Mutating a nanobody against a bacterial SCP domain protein

The target is a bacterial SCP orthologue domain-containing protein from Actinomycetota. The site is a patch of helices and loops, and the binder is a 126-residue nanobody. All structures and binding effects here are computed rather than measured, so they may be mistaken.

Target sequence: MAEAGPDPVAEYVAAQAQSQPVPRRIRAAAVRRLLAELAERAPGRSVEVRIPPDGVVQAVPGPPHRRGTPGAVVEMTPDAFLALALDRATWQQLTAQGAVLASGERADLSQYFPLRRR

Starting nanobody: QVQLVESGGGLVQAGGSLRLSCAASGNIAVINTMGWYRQTPGSQRELVATIRFVAGYAAGNTNYVDSVKGRFTISGDNAKNTVYLQMSSLKPEDTAVYYCNLNNKFAPRRRSYDYWGQGTQVTVSS

Predicted starting complex, target first:
């Protein structure tokens, strides 16, 4: 069944390479595709990964969040997430620069990145 | 610490063109904004153009003051941490000292910091 459309990550990369503004719809589609890839690579519900406004997933093996306390949360902007996922910045760089807010157990996601080779 | 090195200013006749460049080095945030401001004696610095970078790639989000739209173009060089201002159809009122600026954005909750170059003179004769 040949239902796959164009790869939104490739579309984002092509737009960025032209040194032109990347339309928000293209950026968001790339973020959502890469979040889905993260969740496939690291299946689980122990970490909520938030990339506002473009998307959110649950990921990473381990005990799920229990009612009444916050679970592990990772939050970053779409641009930070895309740089991380596409091997243009490391988890360590982004964390040292305050571009990733990570709280809770198992919130260090460095082992799962990059999602795409540069 | 971030250092900015500007070049490309000079004297040009009205209608002419110049290309300014600014190379950045030091502790540059993965997400930052670079650009150009200009100042004449007795006035405040005026924004001319800015562009956002992500991991050294120009990410779009260009911003221009109205008086230069259509005449000036800001761009970046991914390999060199460098921003350019291509100035065309220059007018005597574009005469000013042009300063490179880099703003480190440590998103989402961190303060931003501005860094400035020493300035390069652009003089447009009639």
């Amino acid at each position: 069944m040949a239902e796959a459309g164009p790869d939104p990550v490739a579309e984002y990369v092509a737009a960025q390479a032209q040194s032109q503004p990347v339309p928000r719809r293209i950026r968001a589609a790339a973020v959502r595709r890469l979040l889905a890839e993260l969740a496939e690579r690291a299946p689980g519900r122990s970490v909520e990964v938030r990339i506002p406004p473009d998307g959110v997933v649950q990921a990473v093996p381990g005990p799920p969040h229990r009612r009444g306390t916050p679970g592990a949360v990772v939050e970053m902007t779409p641009d930070a997430f895309l740089a991380l996922a596409l091997d243009r910045a490391t988890w360590q760089q982004l964390t040292a620069q305050g571009a990733v807010l990570a709280s809770g157990e198992r919130a260090d996601l460095s082992q799962y990145f990059p999602l795409r080779r540069r | 610490q971030v250092q900015l090195v500007e070049s490309g200013g000079g004297l040009v006749q009205a209608g002419g063109s110049l290309r300014l460049s600014c190379a950045a080095s030091g502790n540059i945030a993965v997400i930052n904004t670079m650009g150009w401001y200009r100042q004449t004696p007795g006035s405040q610095r005026e924004l001319v153009a800015t562009i956002r970078f992500v991991a050294g790639y120009a990410a779009g989000n260009t911003n221009y003051v109205d008086s230069v739209k259509g005449r000036f173009t800001i761009s970046g060089d991914n390999a060199k941490n460098t921003v350019y201002l291509q100035m065309s159809s220059l007018k005597p009122e574009d005469t000013a000292v042009y300063y490179c600026n880099l703003n480190n954005k440590f998103a989402p909750r961190r303060r931003s910091y501005d860094y400035w170059g020493q300035g390069t003179q652009v003089t447009v004769s009639s």

Numbering runs sequentially along each chain, not by an antibody scheme. At the start, the nanobody's CDR1 loop lies against target Asp79, Ala80, Ala89, Gln93, Leu94 and Gln97. CDR2 meets target Gln16, Asp79 and Arg88, and CDR3 reaches target Gln97 and Leu101. Each round makes one mutation in the parent, the best design so far, and is judged against it.

Round one changes arginine 110 to serine in CDR3. All told, the variant is predicted to bind about as well as the parent. Arg110 has no lasting target contact, and serine only grazes target Ala96 and Gln97, so the positive charge seems dispensable. The parent stays.

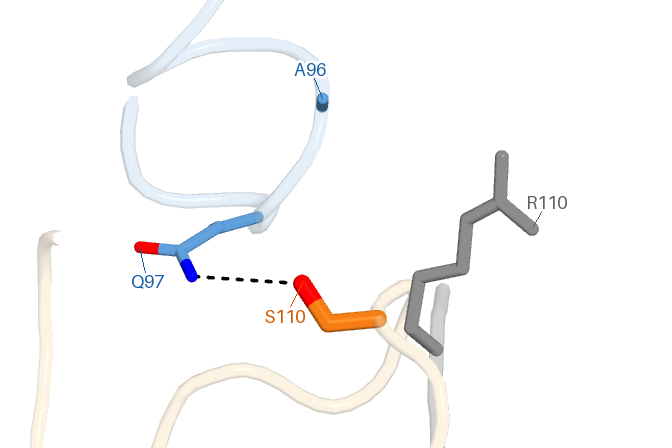
Arginine 110 to serine near target Ala96 and Gln97, with the old binder laid onto the new pose, the old side chain gray, the new one orange and target residues blue. Throughout, dashed lines are the polar contacts of just the one model drawn; the description keeps to bonds found in a majority of the models.

Upon mutating valine 54 to tyrosine in CDR2, the complex is expected to form far less readily. Val54 rests against target Asp79, whereas the variant cannot be placed reliably on the target. The aromatic ring may be too large for the space, and valine is kept.

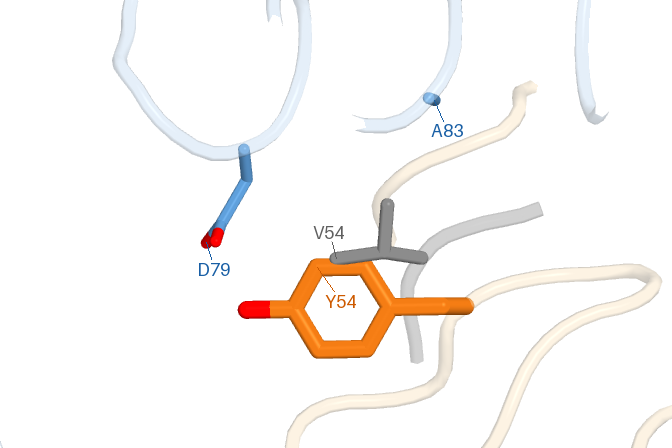
Valine 54 to tyrosine near target Asp79 and Ala83, with the variant laid onto the parent's pose.

According to the prediction, changing asparagine 27 to lysine in CDR1 makes the binder no better or worse at holding the target. A glancing contact with target Gln97 disappears, while binder Asn78 gains a hydrogen bond to the backbone of target Ala17. Position 27 appears peripheral, and the parent is unchanged.

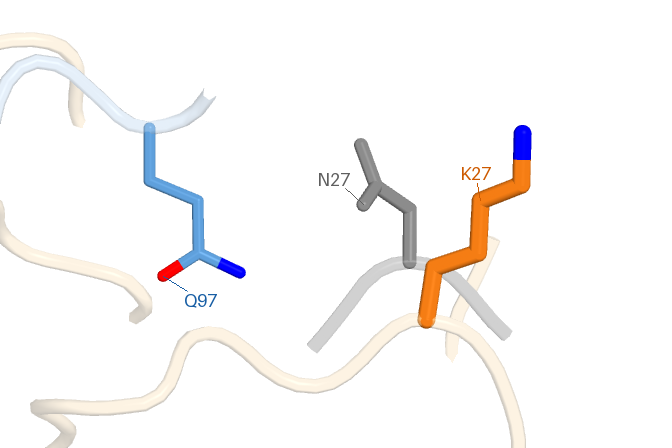
Asparagine 27 to lysine, with target Gln97.

The next round takes alanine 55 to tyrosine in CDR2. Overall, this variant is modelled to bind far more weakly. Alanine's methyl group sits against target Arg88, and with tyrosine no dependable binding arrangement emerges. A close fit probably leaves no room for the ring, so alanine stays.

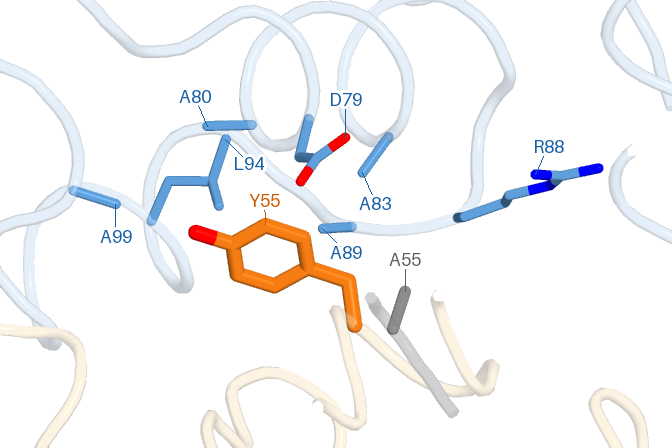
Alanine 55 to tyrosine, with target residues including Asp79, Ala83 and Arg88.

With arginine 109 changed to leucine in CDR3, the complex is predicted to form about as readily. Arg109 leans on target Leu101, while leucine, although hydrophobic, finds no regular partner. That contact seems to contribute little, and the mutation is not carried forward.

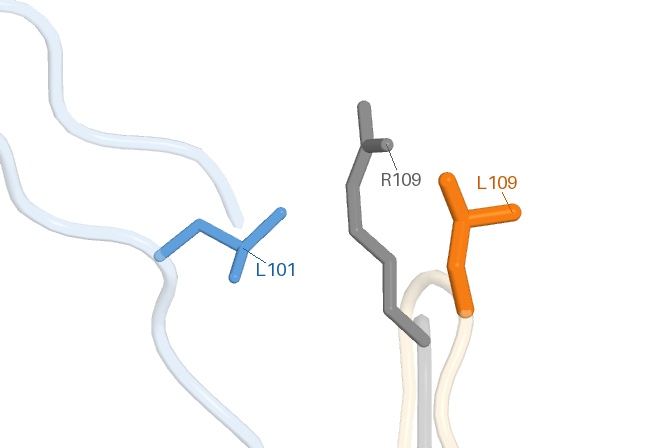
Arginine 109 to leucine, with target Leu101.

In the prediction, mutating valine 30 to tyrosine in CDR1 makes the binder far worse at holding the target. Val30 nestles among target Ala89, Gln93 and Leu94, and its backbone hydrogen bonds to target Gln97. The variant's placement is uncertain, plausibly because tyrosine overfills a spot suited to a compact hydrophobic group. Valine remains.

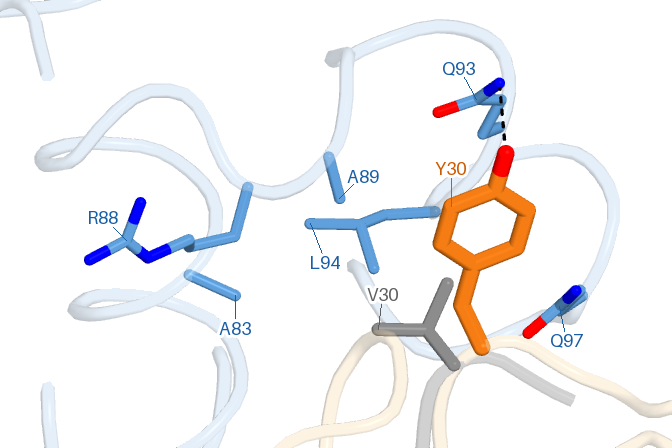
Valine 30 to tyrosine, with target residues including Ala89, Gln93, Leu94 and Gln97.

Next comes tyrosine 57 to tryptophan in CDR2. On balance, the variant is expected to bind more weakly. Tyr57 lies against target Gln16 and Arg88, whose flat side-chain ends can suit an aromatic ring. Tryptophan gives no trustworthy pose, so its greater bulk and missing hydroxyl are only possible explanations. Tyrosine is retained.

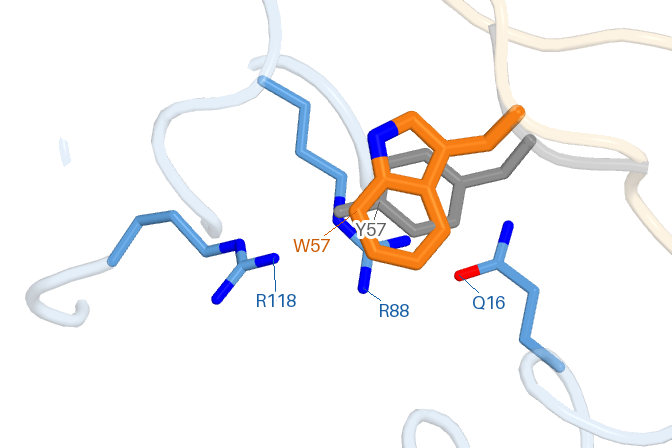
Tyrosine 57 to tryptophan, with target Gln16, Arg88 and Arg118.

Upon changing isoleucine 28 to threonine in CDR1, the modelled complex forms less readily. Ile28 hydrogen bonds to target Gln97 through its backbone, which threonine could also do, yet the variant has no well-defined position on the target. The hydrophobic side chain may help shape the loop, and it is kept.

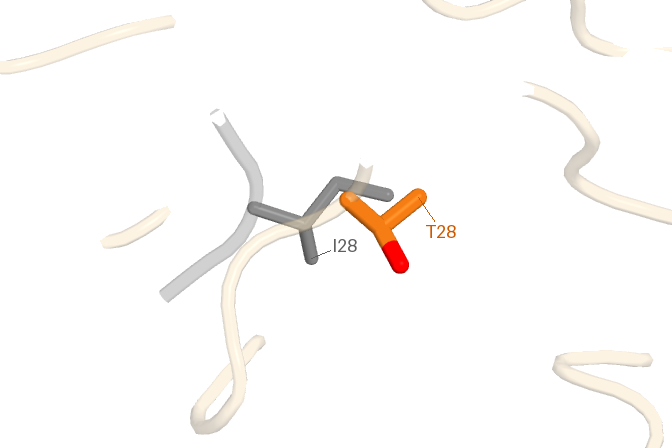
Isoleucine 28 to threonine, with no target residue close enough to draw.

According to the prediction, mutating lysine 105 to glycine in CDR3 makes the binder better at holding the target. Neither residue makes a sustained target contact. Binder Asn78 gains a hydrogen bond to the backbone of target Ala17, but that bond also appears with Lys27, without benefit. Glycine may instead let CDR3 bend more favorably. This variant becomes the parent.

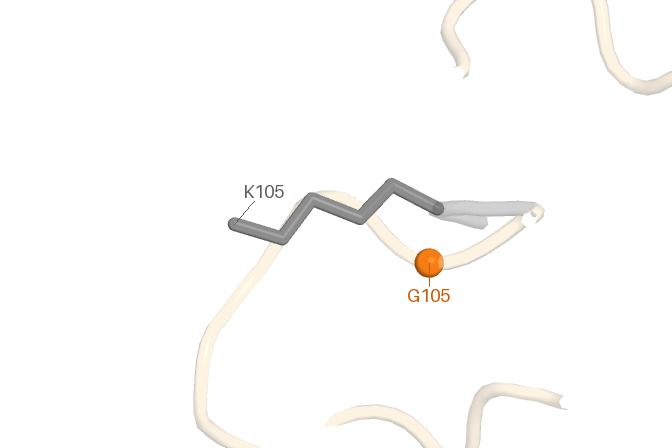
Lysine 105 to glycine, with the old binder laid onto the new pose and no target residue close enough to draw.

The following round changes tyrosine 113 to aspartate in CDR3. All told, the variant is predicted to bind far more strongly. Neither side chain steadily touches the target, but the nanobody shifts its pose. Binder Ala58 settles against target Gln20, binder Ala59 meets target Asp79, and the backbone of binder Ile74 hydrogen bonds to target Gln20. The salt bridge from binder Arg52 to target Asp79 is lost, as is the bond from binder Asn78 to target Ala17. The new fit apparently outweighs these losses, though the contacts do not show why aspartate prompts it. The new parent carries Gly105 and Asp113.

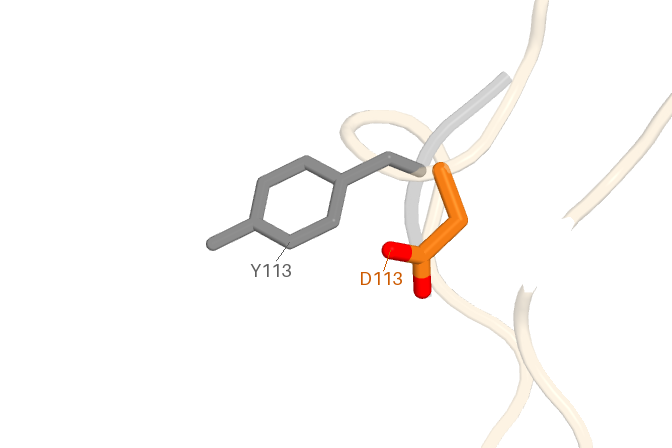
Tyrosine 113 to aspartate, with no target residue near enough to show.

Upon mutating asparagine 104 to histidine in CDR3, the complex is expected to form far less readily. The backbone of Asn104 hydrogen bonds to target Gln97, whereas histidine keeps no stable contact. Binder Ala107 also loses its backbone bond with Gln97, and binder Phe106 and Ser75 leave target Gly98 and Ser19, respectively. The ring probably displaces the loop. Asparagine stays.

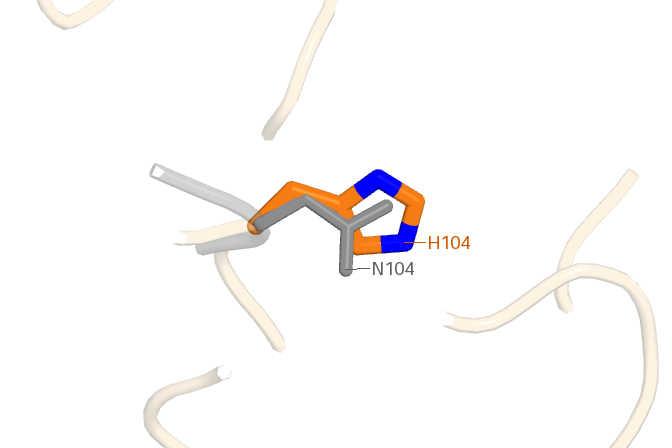
Asparagine 104 to histidine, with no target residue close enough to draw.

As modelled, changing isoleucine 51 to serine in CDR2 makes the binder worse at holding the target. Ile51 only brushes target Ser19, and serine loses even that. Framework residues Ile74, Ser75 and Gly76 also lose contacts with target Ser19 and Gln20, suggesting that isoleucine's hydrophobic bulk supports this face of the nanobody from within. The parent stands.

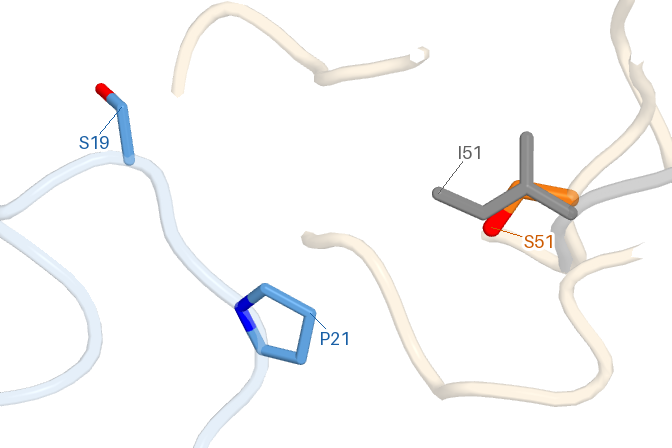
Isoleucine 51 to serine, with target Ser19 and Pro21.

Another round takes phenylalanine 106 to leucine in CDR3. Overall, the variant is computed to bind far more weakly. Phe106 covers target Gly98 and Ala99, while leucine meets target Gln97 and Ala99. Binder Ala58 and Ile74 lose their contacts with target Gln20, and binder Ser75 leaves target Ser19. A flat ring may lie better on a glycine and alanine loop than a branched chain does, steadying the whole pose. Phenylalanine is kept.

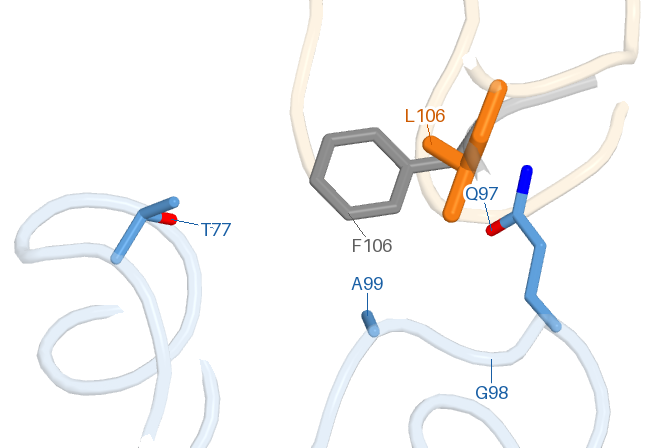
Phenylalanine 106 to leucine, with target Thr77, Gln97, Gly98 and Ala99.

With asparagine 104 changed to phenylalanine in CDR3, the complex is predicted to form far less readily. The backbone bond to target Gln97 gives way to a faint touch, and binder residues 74 to 76 lose contacts with target Ser19 and Gln20. Polar and nonpolar rings both fare badly here, which points to a need for asparagine's size or shape. Asn104 remains.

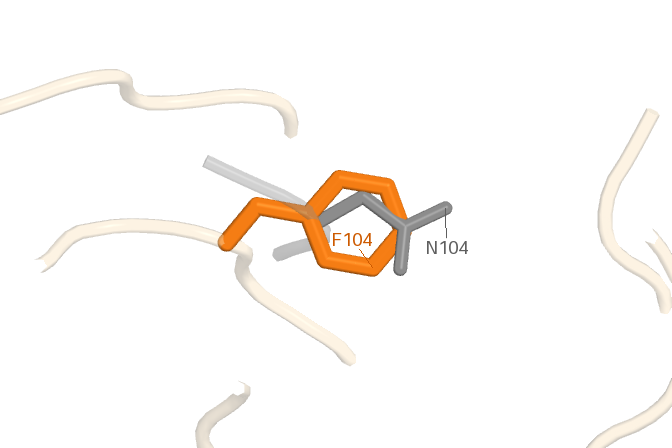
Asparagine 104 to phenylalanine, with no target residue near enough to show.

According to the prediction, mutating phenylalanine 53 to arginine in CDR2 makes the binder better at holding the target. Neither residue has a persistent target contact. Binder Ser75 leaves target Ser19, and binder Gly76 and Ala107 lose their backbone-to-backbone bonds with target Ser19 and Gln97, respectively. The contacts therefore do not explain the gain, and they caution against blaming earlier setbacks on these particular losses alone. Arg53 joins the parent.

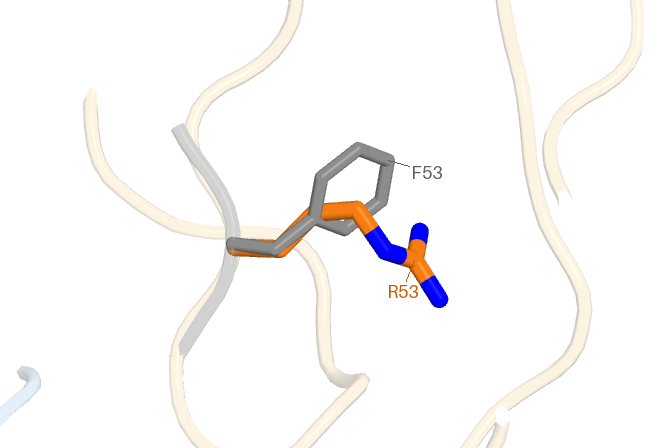
Phenylalanine 53 to arginine, with no target residue close enough to draw.

The next round changes glycine 105 to serine in CDR3. All told, the variant is expected to bind far more weakly. Gly105 just skims target Gln97 in this parent, and serine has no steady contact, a small difference for so large an effect. Since glycine outperforms both lysine and serine, the loop probably needs its backbone freedom or its lack of a side chain. Glycine stays.

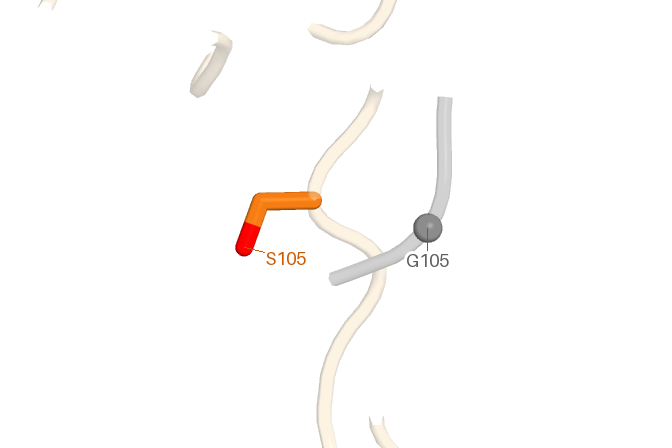
Glycine 105 to serine, with no target residue near enough to show.

The best design combines lysine 105 to glycine, tyrosine 113 to aspartate and phenylalanine 53 to arginine. It is predicted to bind far better than the starting nanobody, and its interface is modelled with confidence.

Final sequence: QVQLVESGGGLVQAGGSLRLSCAASGNIAVINTMGWYRQTPGSQRELVATIRRVAGYAAGNTNYVDSVKGRFTISGDNAKNTVYLQMSSLKPEDTAVYYCNLNNGFAPRRRSDDYWGQGTQVTVSS

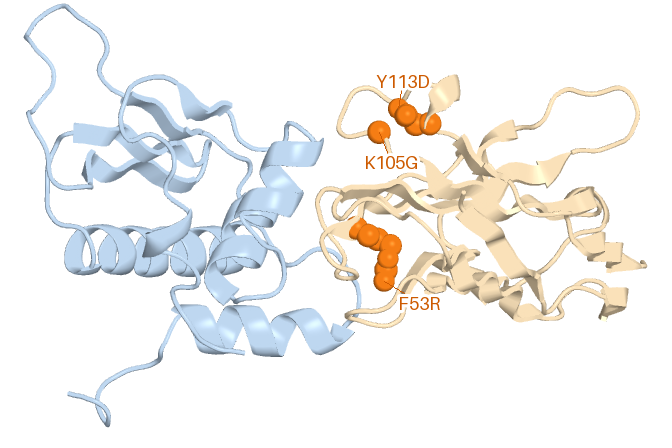
The whole final complex, with the target pale blue, the binder pale orange and the side chains that differ from the start as orange spheres.

Against this target, the predictions favor compact hydrophobic side chains where the fit is close: binder Ala29, Val30 and Ile31 along the target helix bearing Gln93, Leu94 and Gln97, binder Val54 and Ala59 on target Asp79, and binder Ala55 on target Arg88. They favor tyrosine at binder position 57, against target Gln16 and Arg88, and phenylalanine at 106, on target Ala99.

Backbone hydrogen bonds carry much of the rest, linking binder Ile31 and Asn104 to target Gln97, binder Gly60 to target Asp79, and binder Ile74 and Gly76 to target Gln20 and Ser19. Nearby, binder Ala58 and Thr62 rest on target Pro21, and binder Asn78 bonds to the backbone of target Gln16.

In the binder, the predictions argue against tyrosine at 30, 54 or 55, tryptophan at 57, rings at 104, a side chain at 105, leucine at 106, and small polar replacements for Ile28 or Ile51. They favor keeping the close-fitting side chains and adding Arg53, Gly105 and Asp113, which make little or no target contact and seem to help indirectly.